Reshaping a minibinder against elongation factor 1-beta

The surface our binder covers on elongation factor 1-beta from Halobacteriales is a patch of beta strand, neighbouring loops and a short stretch of helix. It mixes hydrophobic side chains with exposed backbone, and the 80-residue helical minibinder meets it with its first and third helices.

The target, possibly one domain of the full protein, is: MQAQRTPTVTATAEVEIRVPRDGDALERDAETVLERLDAVDRAEVDGLTGVTPTLNDLQVGANVRLTLRLDGAGDPAAATREALADGFGVREVSVVEVRDPA

The starting binder is: SEEELKAVNKALLALINEPSEERAEAFERESEKFKRKHEELRREAEREGDLEELEELEAMEIAHDVYVDQFEKAVRRYNN

The two are predicted to dock like this:
């Protein structure tokens, strides 16, 4: 059983995300997709690494900094990778690094 | 060609990540290089009847149009 509050994990990752073609700011669109994931409280894009048109949308590569709520079981980097990889609109996840708590 | 399209993409990313007039001008230069090479290759493929090459060139043109649209959005944000 988890404690009363789920611990917050801060992580960085390289991700590839599908965003709408008709958006306005790619960084904000990518952050929005990530923030819709259940485990993700906040996403900040540090920089775009790619933009590739696809049939219905854009595939955007980005370096991101994330704040997540994870259940605390097991390796936090593996849990972060799994939470992102299972997310709607997330196509690739690599270079996951969990930040040490302050 | 693919090389020129990659240069356009790279210039777009640089502009989005760190907007400046220099980077906007660099995008415009790379976009013009792509258009010139693309037209040359398209005319050659048409003369040879190379349908597969024409399909590849069309896909590159579509990608370039997306990059131009994103460029225009980025310039609008920078100027405002």
């Amino acid at each position: 059983m988890q404690a009363q509050r789920t611990p917050t994990v801060t992580a960085t990752a390289e991700v590839e995300i599908r965003v709408p073609r008709d958006g306005d700011a790619l960084e904000r669109d990518a952050e929005t997709v990530l923030e819709r994931l259940d485990a993700v409280d906040r996403a900040e894009v540090d920089g775009l690494t790619g933009v590739t048109p696809t049939l219905n949308d854009l595939q955007v590569g980005a370096n991101v900094r994330l704040t997540l709520r994870l259940d605390g079981a097991g390796d936090p980097a593996a849990a972060t990778r799994e939470a992102l990889a299972d997310g709607f609109g997330v196509r690739e996840v690599s270079v996951v690094e969990v930040r040490d708590p302050a | 060609s693919e090389e020129e399209l990659k240069a356009v993409n790279k210039a777009l990313l640089a502009l989005i990540n760190e907007p400046s007039e220099e980077r906007a001008e660099a995008f415009e230069r790379e976009s013009e290089k792509f258009k010139r090479k693309h037209e040359e290759l398209r005319r050659e493929a048409e003369r040879e009847g190379d349908l597969e090459e024409l399909e590849e060139l069309e896909a590159m043109e579509i990608a370039h149009d997306v990059y131009v649209d994103q460029f225009e959005k980025a310039v609008r944000r920078y100027n405002n």

All structures and effects here come from computation, and none from experiment. Each step applies mutations to the baseline, the best design so far. Because mutations come in pairs, we can rarely credit either one alone.

The predicted effect of p.Asn9Glu/p.Glu61Lys on affinity is strongly beneficial. Asn9, in the binder's first helix, only grazes target Val51, whereas Glu9 hydrogen bonds to that residue's backbone. The longer side chain plausibly brings an acceptor within reach of the strand. Binder position 61 makes no lasting contact either way. Both mutations enter the baseline.

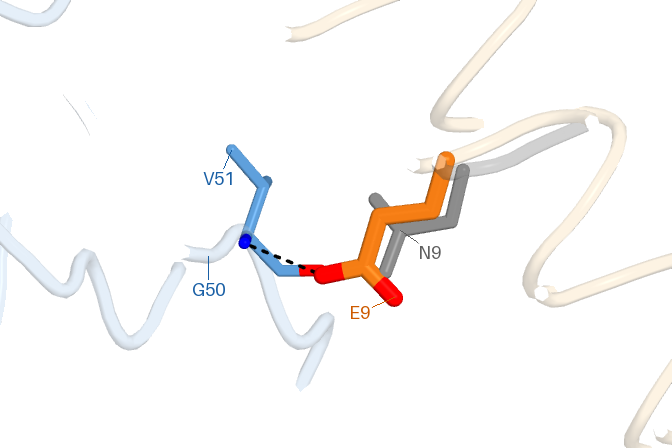
The p.Asn9Glu mutation beside target Gly50 and Val51, with the old side chain gray, the new one orange and target residues blue. Throughout, dashed lines are the polar contacts of just the one model drawn; some don't hold up in repeat predictions, and the text doesn't count them.

When p.Leu12Ile/p.Asn17Ser is applied, contact with the target should weaken sharply. Binder Asn17 rests against target Gly47 and hydrogen bonds to the backbone of Leu48. Serine, probably too short, does neither, and binder Tyr67 also slips off target Pro53. Position 12 stays out of contact. The baseline stands.

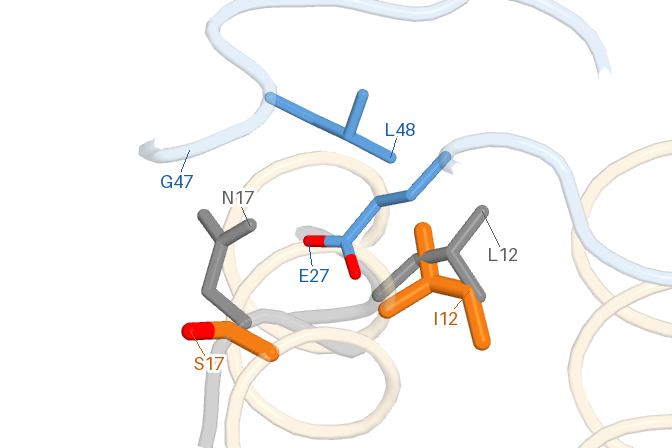
The p.Leu12Ile/p.Asn17Ser mutations, with target Glu27, Gly47 and Leu48.

If we introduce p.Ala24Ile/p.Ile62Phe, we can expect tighter binding. In the binder's third helix, Ile62 has no steady partner, but Phe62 reaches target Arg21, whose long side chain offers a good surface for an aromatic ring. Binder Arg77 also gains a hydrogen bond to the backbone of target Asp24. The binder's own position 24, in the second helix, remains off the interface. Both mutations carry forward.

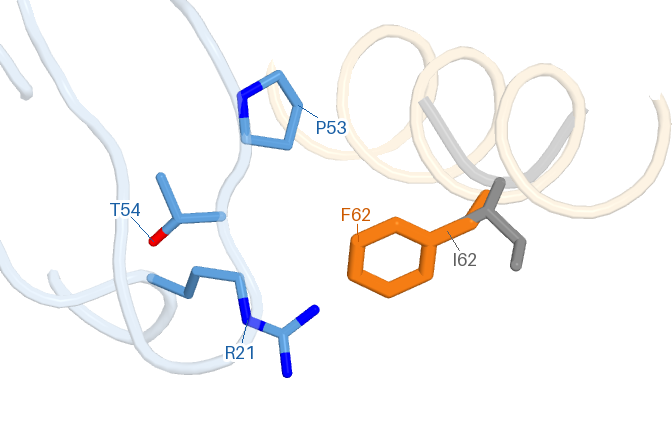
The p.Ile62Phe mutation, with target Arg21, Pro53 and Thr54.

For p.Glu9Asp/p.Ala63Gly, the computed effect on affinity is heavily detrimental. Aspartate keeps the charge at binder position 9 but loses the hydrogen bond to target Val51, suggesting that reach matters. Glycine removes the methyl group that binder Ala63 sets against target Pro53, and may also loosen the helix. We discard the pair.

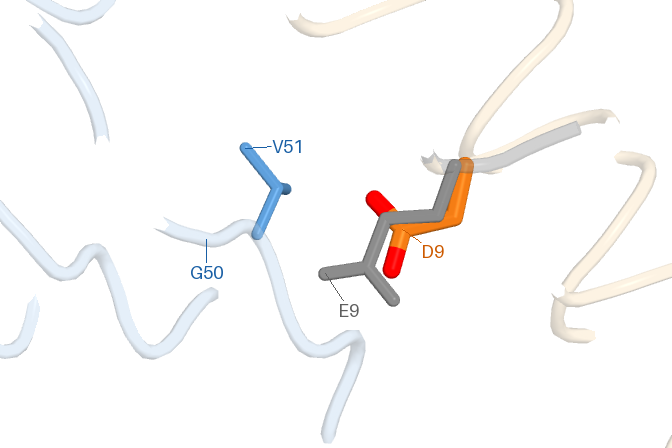
The p.Glu9Asp mutation, with target Gly50 and Val51.

With p.Leu13Phe/p.Lys73Thr, the modelled hold on the target weakens greatly. In the baseline, binder Leu13 lies across target Leu48, Thr49 and Gly50, and binder Lys73 hydrogen bonds to the backbone of target Gly23. The mutant cannot be placed reliably, so there are no new contacts to interpret. A ring may crowd the strand, or threonine may fall short of the loop. Neither is kept.

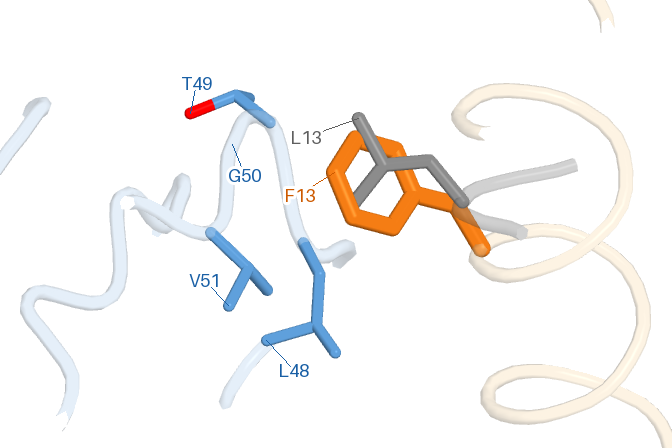
The p.Leu13Phe mutation, with target Leu48 through Val51.

Introduce p.Ile16Val/p.Gln70Ala, and the prediction is much looser binding. Valine at binder position 16 still meets target Leu48, though with less hydrophobic surface to offer. Alanine at 70 all but loses the glutamine's contact with target Leu26. Binder Arg77 trades its backbone hydrogen bond for a salt bridge to target Glu27, which apparently does not compensate. The baseline stays.

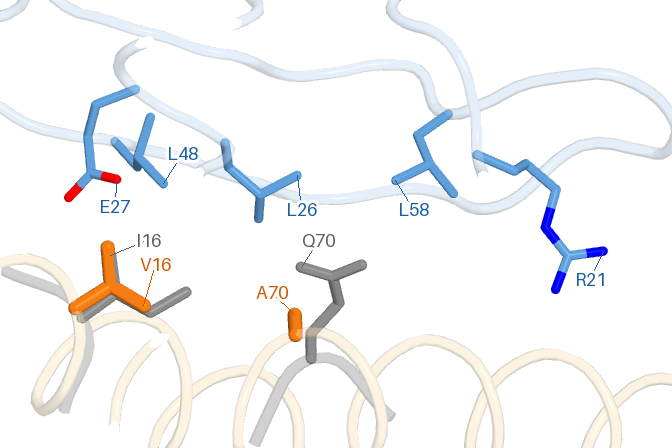
The p.Ile16Val/p.Gln70Ala mutations, with target Arg21, Leu26, Glu27, Leu48 and Leu58.

The expected effect of p.Phe62Leu/p.Val66Leu on affinity is detrimental. Binder Leu62 loses the contact with target Arg21, while Leu66 picks it up and stays against target Pro53. Touching the arginine from a neighbouring turn seems a poor substitute for the ring, though leucine could also fit less well at 66. We leave both behind.

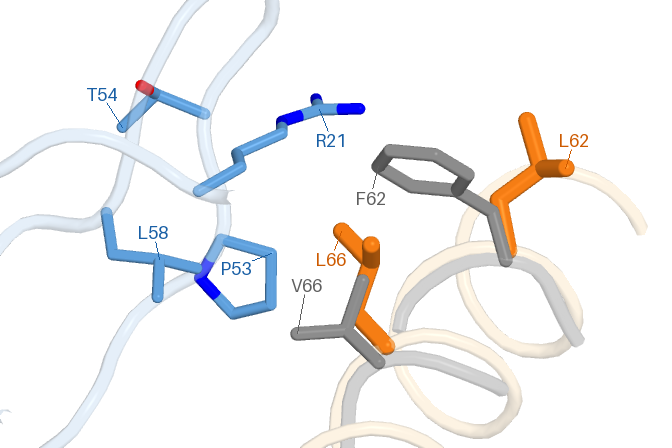
The p.Phe62Leu/p.Val66Leu mutations, with target Arg21, Pro53, Thr54 and Leu58.

When p.Glu9Gln/p.Asn17Ser is applied, binding should weaken. Binder Gln9, as long as glutamate, keeps the hydrogen bond to target Val51, so that bond does not appear to need a charge. Ser17 again gives up target Gly47 and Leu48, making it the likelier cause. The baseline is unchanged.

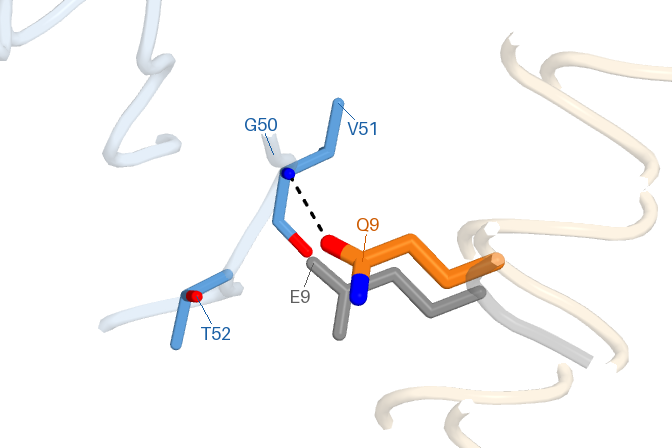
The p.Glu9Gln mutation, with target Gly50, Val51 and Thr52.

If we introduce p.Leu15Phe/p.Lys73Arg, the models point to tighter binding. Binder position 73 exchanges its hydrogen bond to target Gly23 for packing against Asp22, an acidic neighbour that may suit arginine. Binder Val66 gains target Arg21 and binder Gln70 gains target Leu58, although Arg77 loses its bond to target Asp24. Position 15 has no lasting contact before or after, so any contribution is probably indirect. This pair joins the baseline.

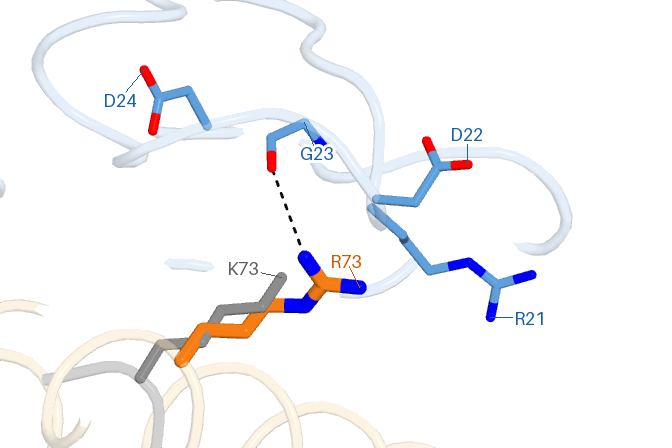
The p.Lys73Arg mutation, with target Arg21 through Asp24.

For p.Val66Phe/p.Arg77Thr, the predicted effect on affinity is severely detrimental. Binder Phe66 leaves target Arg21 and spreads over Val51, Pro53 and Leu58. Meanwhile, binder Gln70 loses both Leu58 and a hydrogen bond that it makes to the Arg21 backbone in the baseline, perhaps displaced by the ring. Thr77 also loses the arginine's contact with target Ala25. We drop both.

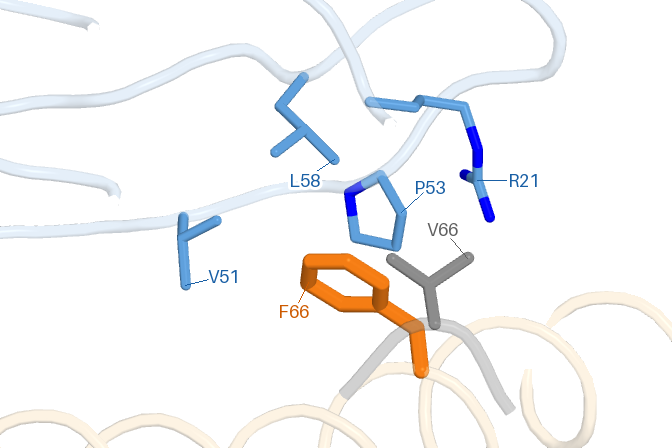
The p.Val66Phe mutation, with target Arg21, Val51, Pro53 and Leu58.

Apply p.Asn17Gln/p.Gln70Asp, and the interface should weaken considerably. Glutamine preserves the amide at binder position 17, yet loses the hydrogen bond to target Leu48 and merely brushes the strand. Longer is apparently no better than shorter here. Binder Asp70, short and charged, loses the bond to target Arg21 and hardly reaches Leu58. The baseline holds.

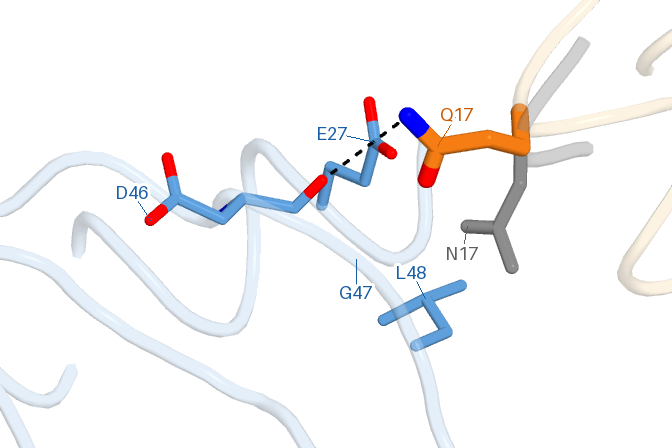
The p.Asn17Gln mutation, with target Glu27, Asp46, Gly47 and Leu48.

With p.Ile16Tyr/p.Arg77Tyr, we can expect far looser binding. Binder Tyr16 keeps target Leu48 and adds Leu26, while binder Tyr77 still meets target Ala25. The contacts do not explain the decline, though an awkward fit of the rings is possible. Neither mutation carries forward.

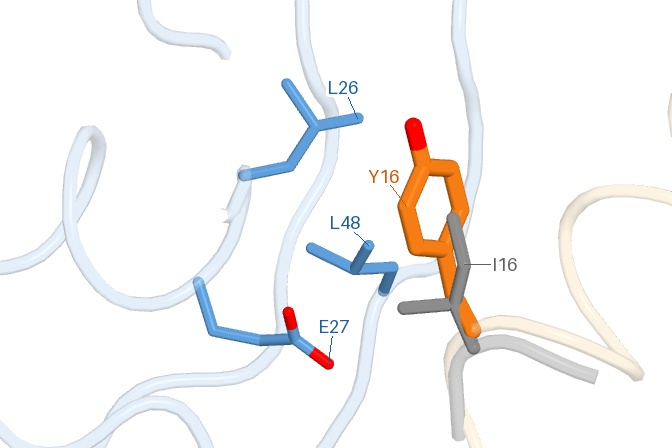
The p.Ile16Tyr mutation, with target Leu26, Glu27 and Leu48.

The modelled effect of p.Glu9Tyr/p.Tyr67Trp on affinity is strongly detrimental. Both new binder residues still hydrogen bond to the backbone of target Val51, and packing against that valine passes from position 67 to 9. However, binder Leu13 loses target Leu48 and binder Ala63 loses target Pro53. The larger rings may be propping the helices away from the surface. We keep the baseline.

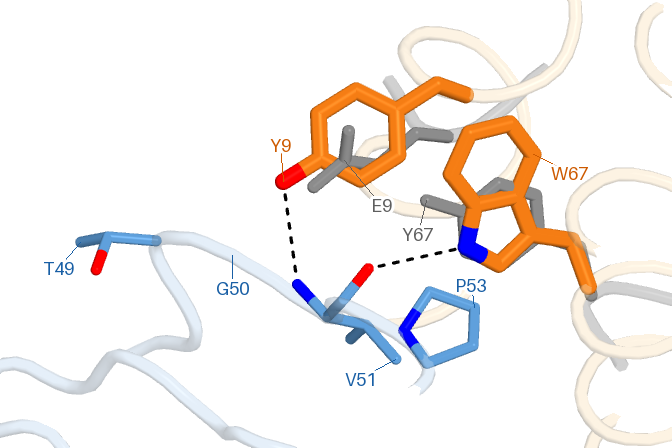
The p.Glu9Tyr/p.Tyr67Trp mutations, with target Thr49, Gly50, Val51 and Pro53.

When p.Tyr67Phe/p.Arg77Glu is applied, the hold on the target should weaken. Binder Phe67 still sits against target Val51 and Pro53, but without the hydroxyl it cannot hydrogen bond to the backbone. Binder Glu77 scarcely meets target Ala25 and brings negative charge toward an already acidic region. Either could contribute, and both are set aside.

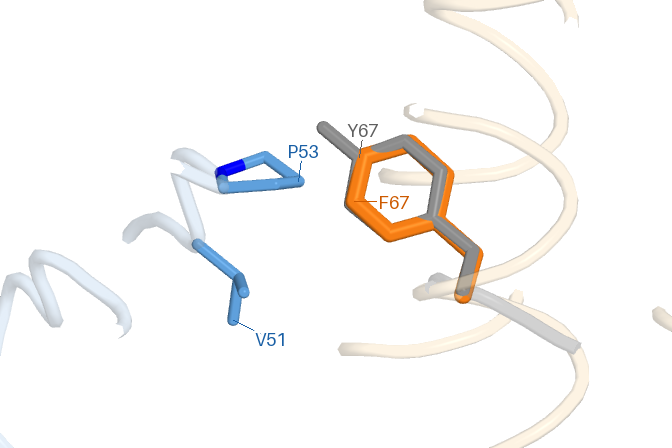
The p.Tyr67Phe mutation, with target Val51 and Pro53.

If we introduce p.Asn17Val/p.Gln70Met, what we should see is much looser binding. Binder Met70 nestles against target Leu26, Val51 and Leu58 but gives up the hydrogen bond to Arg21. Binder Val17 cannot make the asparagine's bond to target Leu48, and neighbouring Ile16 loses that leucine too. New hydrophobic contacts do not seem to repay these losses. The baseline remains.

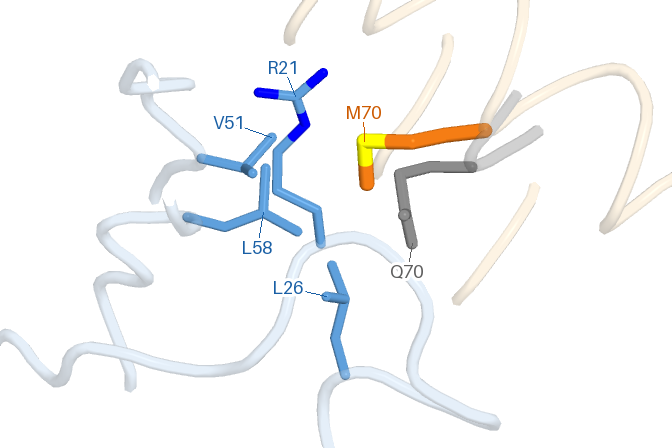
The p.Gln70Met mutation, with target Arg21, Leu26, Val51 and Leu58.

For p.Glu9Lys/p.Phe62Tyr, the computed effect on affinity is detrimental. Binder Phe62, which in this baseline lies against target Arg21 and Thr54, becomes a tyrosine that hydrogen bonds to both. But binder Lys9, with no side-chain acceptor, loses the bond to target Val51, and binder Ala63 comes off target Pro53. Those losses could be masking a useful tyrosine. The pair is not retained.

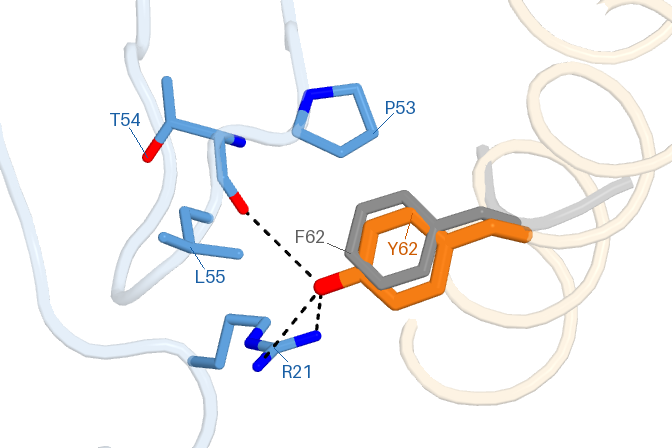
The p.Phe62Tyr mutation, with target Arg21, Pro53, Thr54 and Leu55.

With p.Leu13Gln/p.Ile16Val, contact with the target should weaken markedly. Polar Gln13 on the binder keeps target Thr49 and Gly50 but loses Leu48, which the smaller Val16 still touches. Together they probably leave that leucine less well covered. Binder Ala63 also loses target Pro53, and the baseline stays.

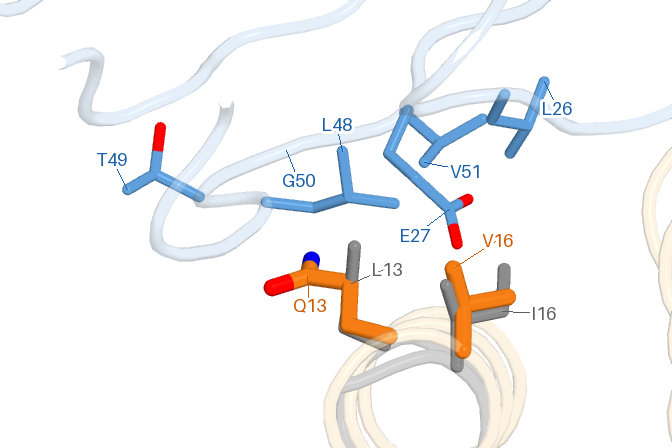
The p.Leu13Gln/p.Ile16Val mutations, with target Leu26, Glu27 and Leu48 through Val51.

The best design overall carries p.Asn9Glu/p.Leu15Phe/p.Ala24Ile/p.Glu61Lys/p.Ile62Phe/p.Lys73Arg. It is predicted to bind far better than the starting design, and its interface is modelled with confidence.

Its sequence is: SEEELKAVEKALLAFINEPSEERIEAFERESEKFKRKHEELRREAEREGDLEELEELEAMKFAHDVYVDQFERAVRRYNN

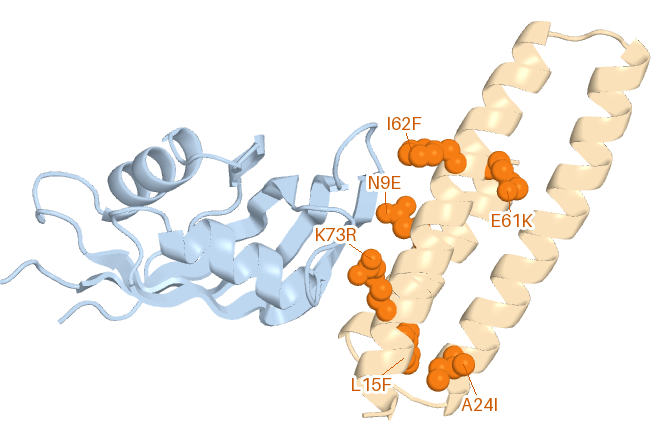
The final complex, with the target pale blue, the binder pale orange and side chains that differ from the start as orange spheres.

So what does this target want? Along its strand, the predictions favor hydrogen bonds to the backbone from side chains of the right length: binder Glu9 and Tyr67 to target Val51, and binder Asn17 to target Leu48. Around these they favor moderate hydrophobic side chains, with binder Leu13 and Ile16 covering target Leu48, and binder Ala63 and Val66 against target Pro53.

At the target's loop from Arg21 to Ala25, they favor an aromatic ring at binder position 62, a glutamine at 70 that bonds to the backbone, and arginines at 73 and 77. With the caveat that every mutation had a partner, they argue against large rings at binder positions 9, 13, 16 and 66, against trimming 16, 63 or 70, and against trading a backbone hydrogen bond for extra hydrophobic contact.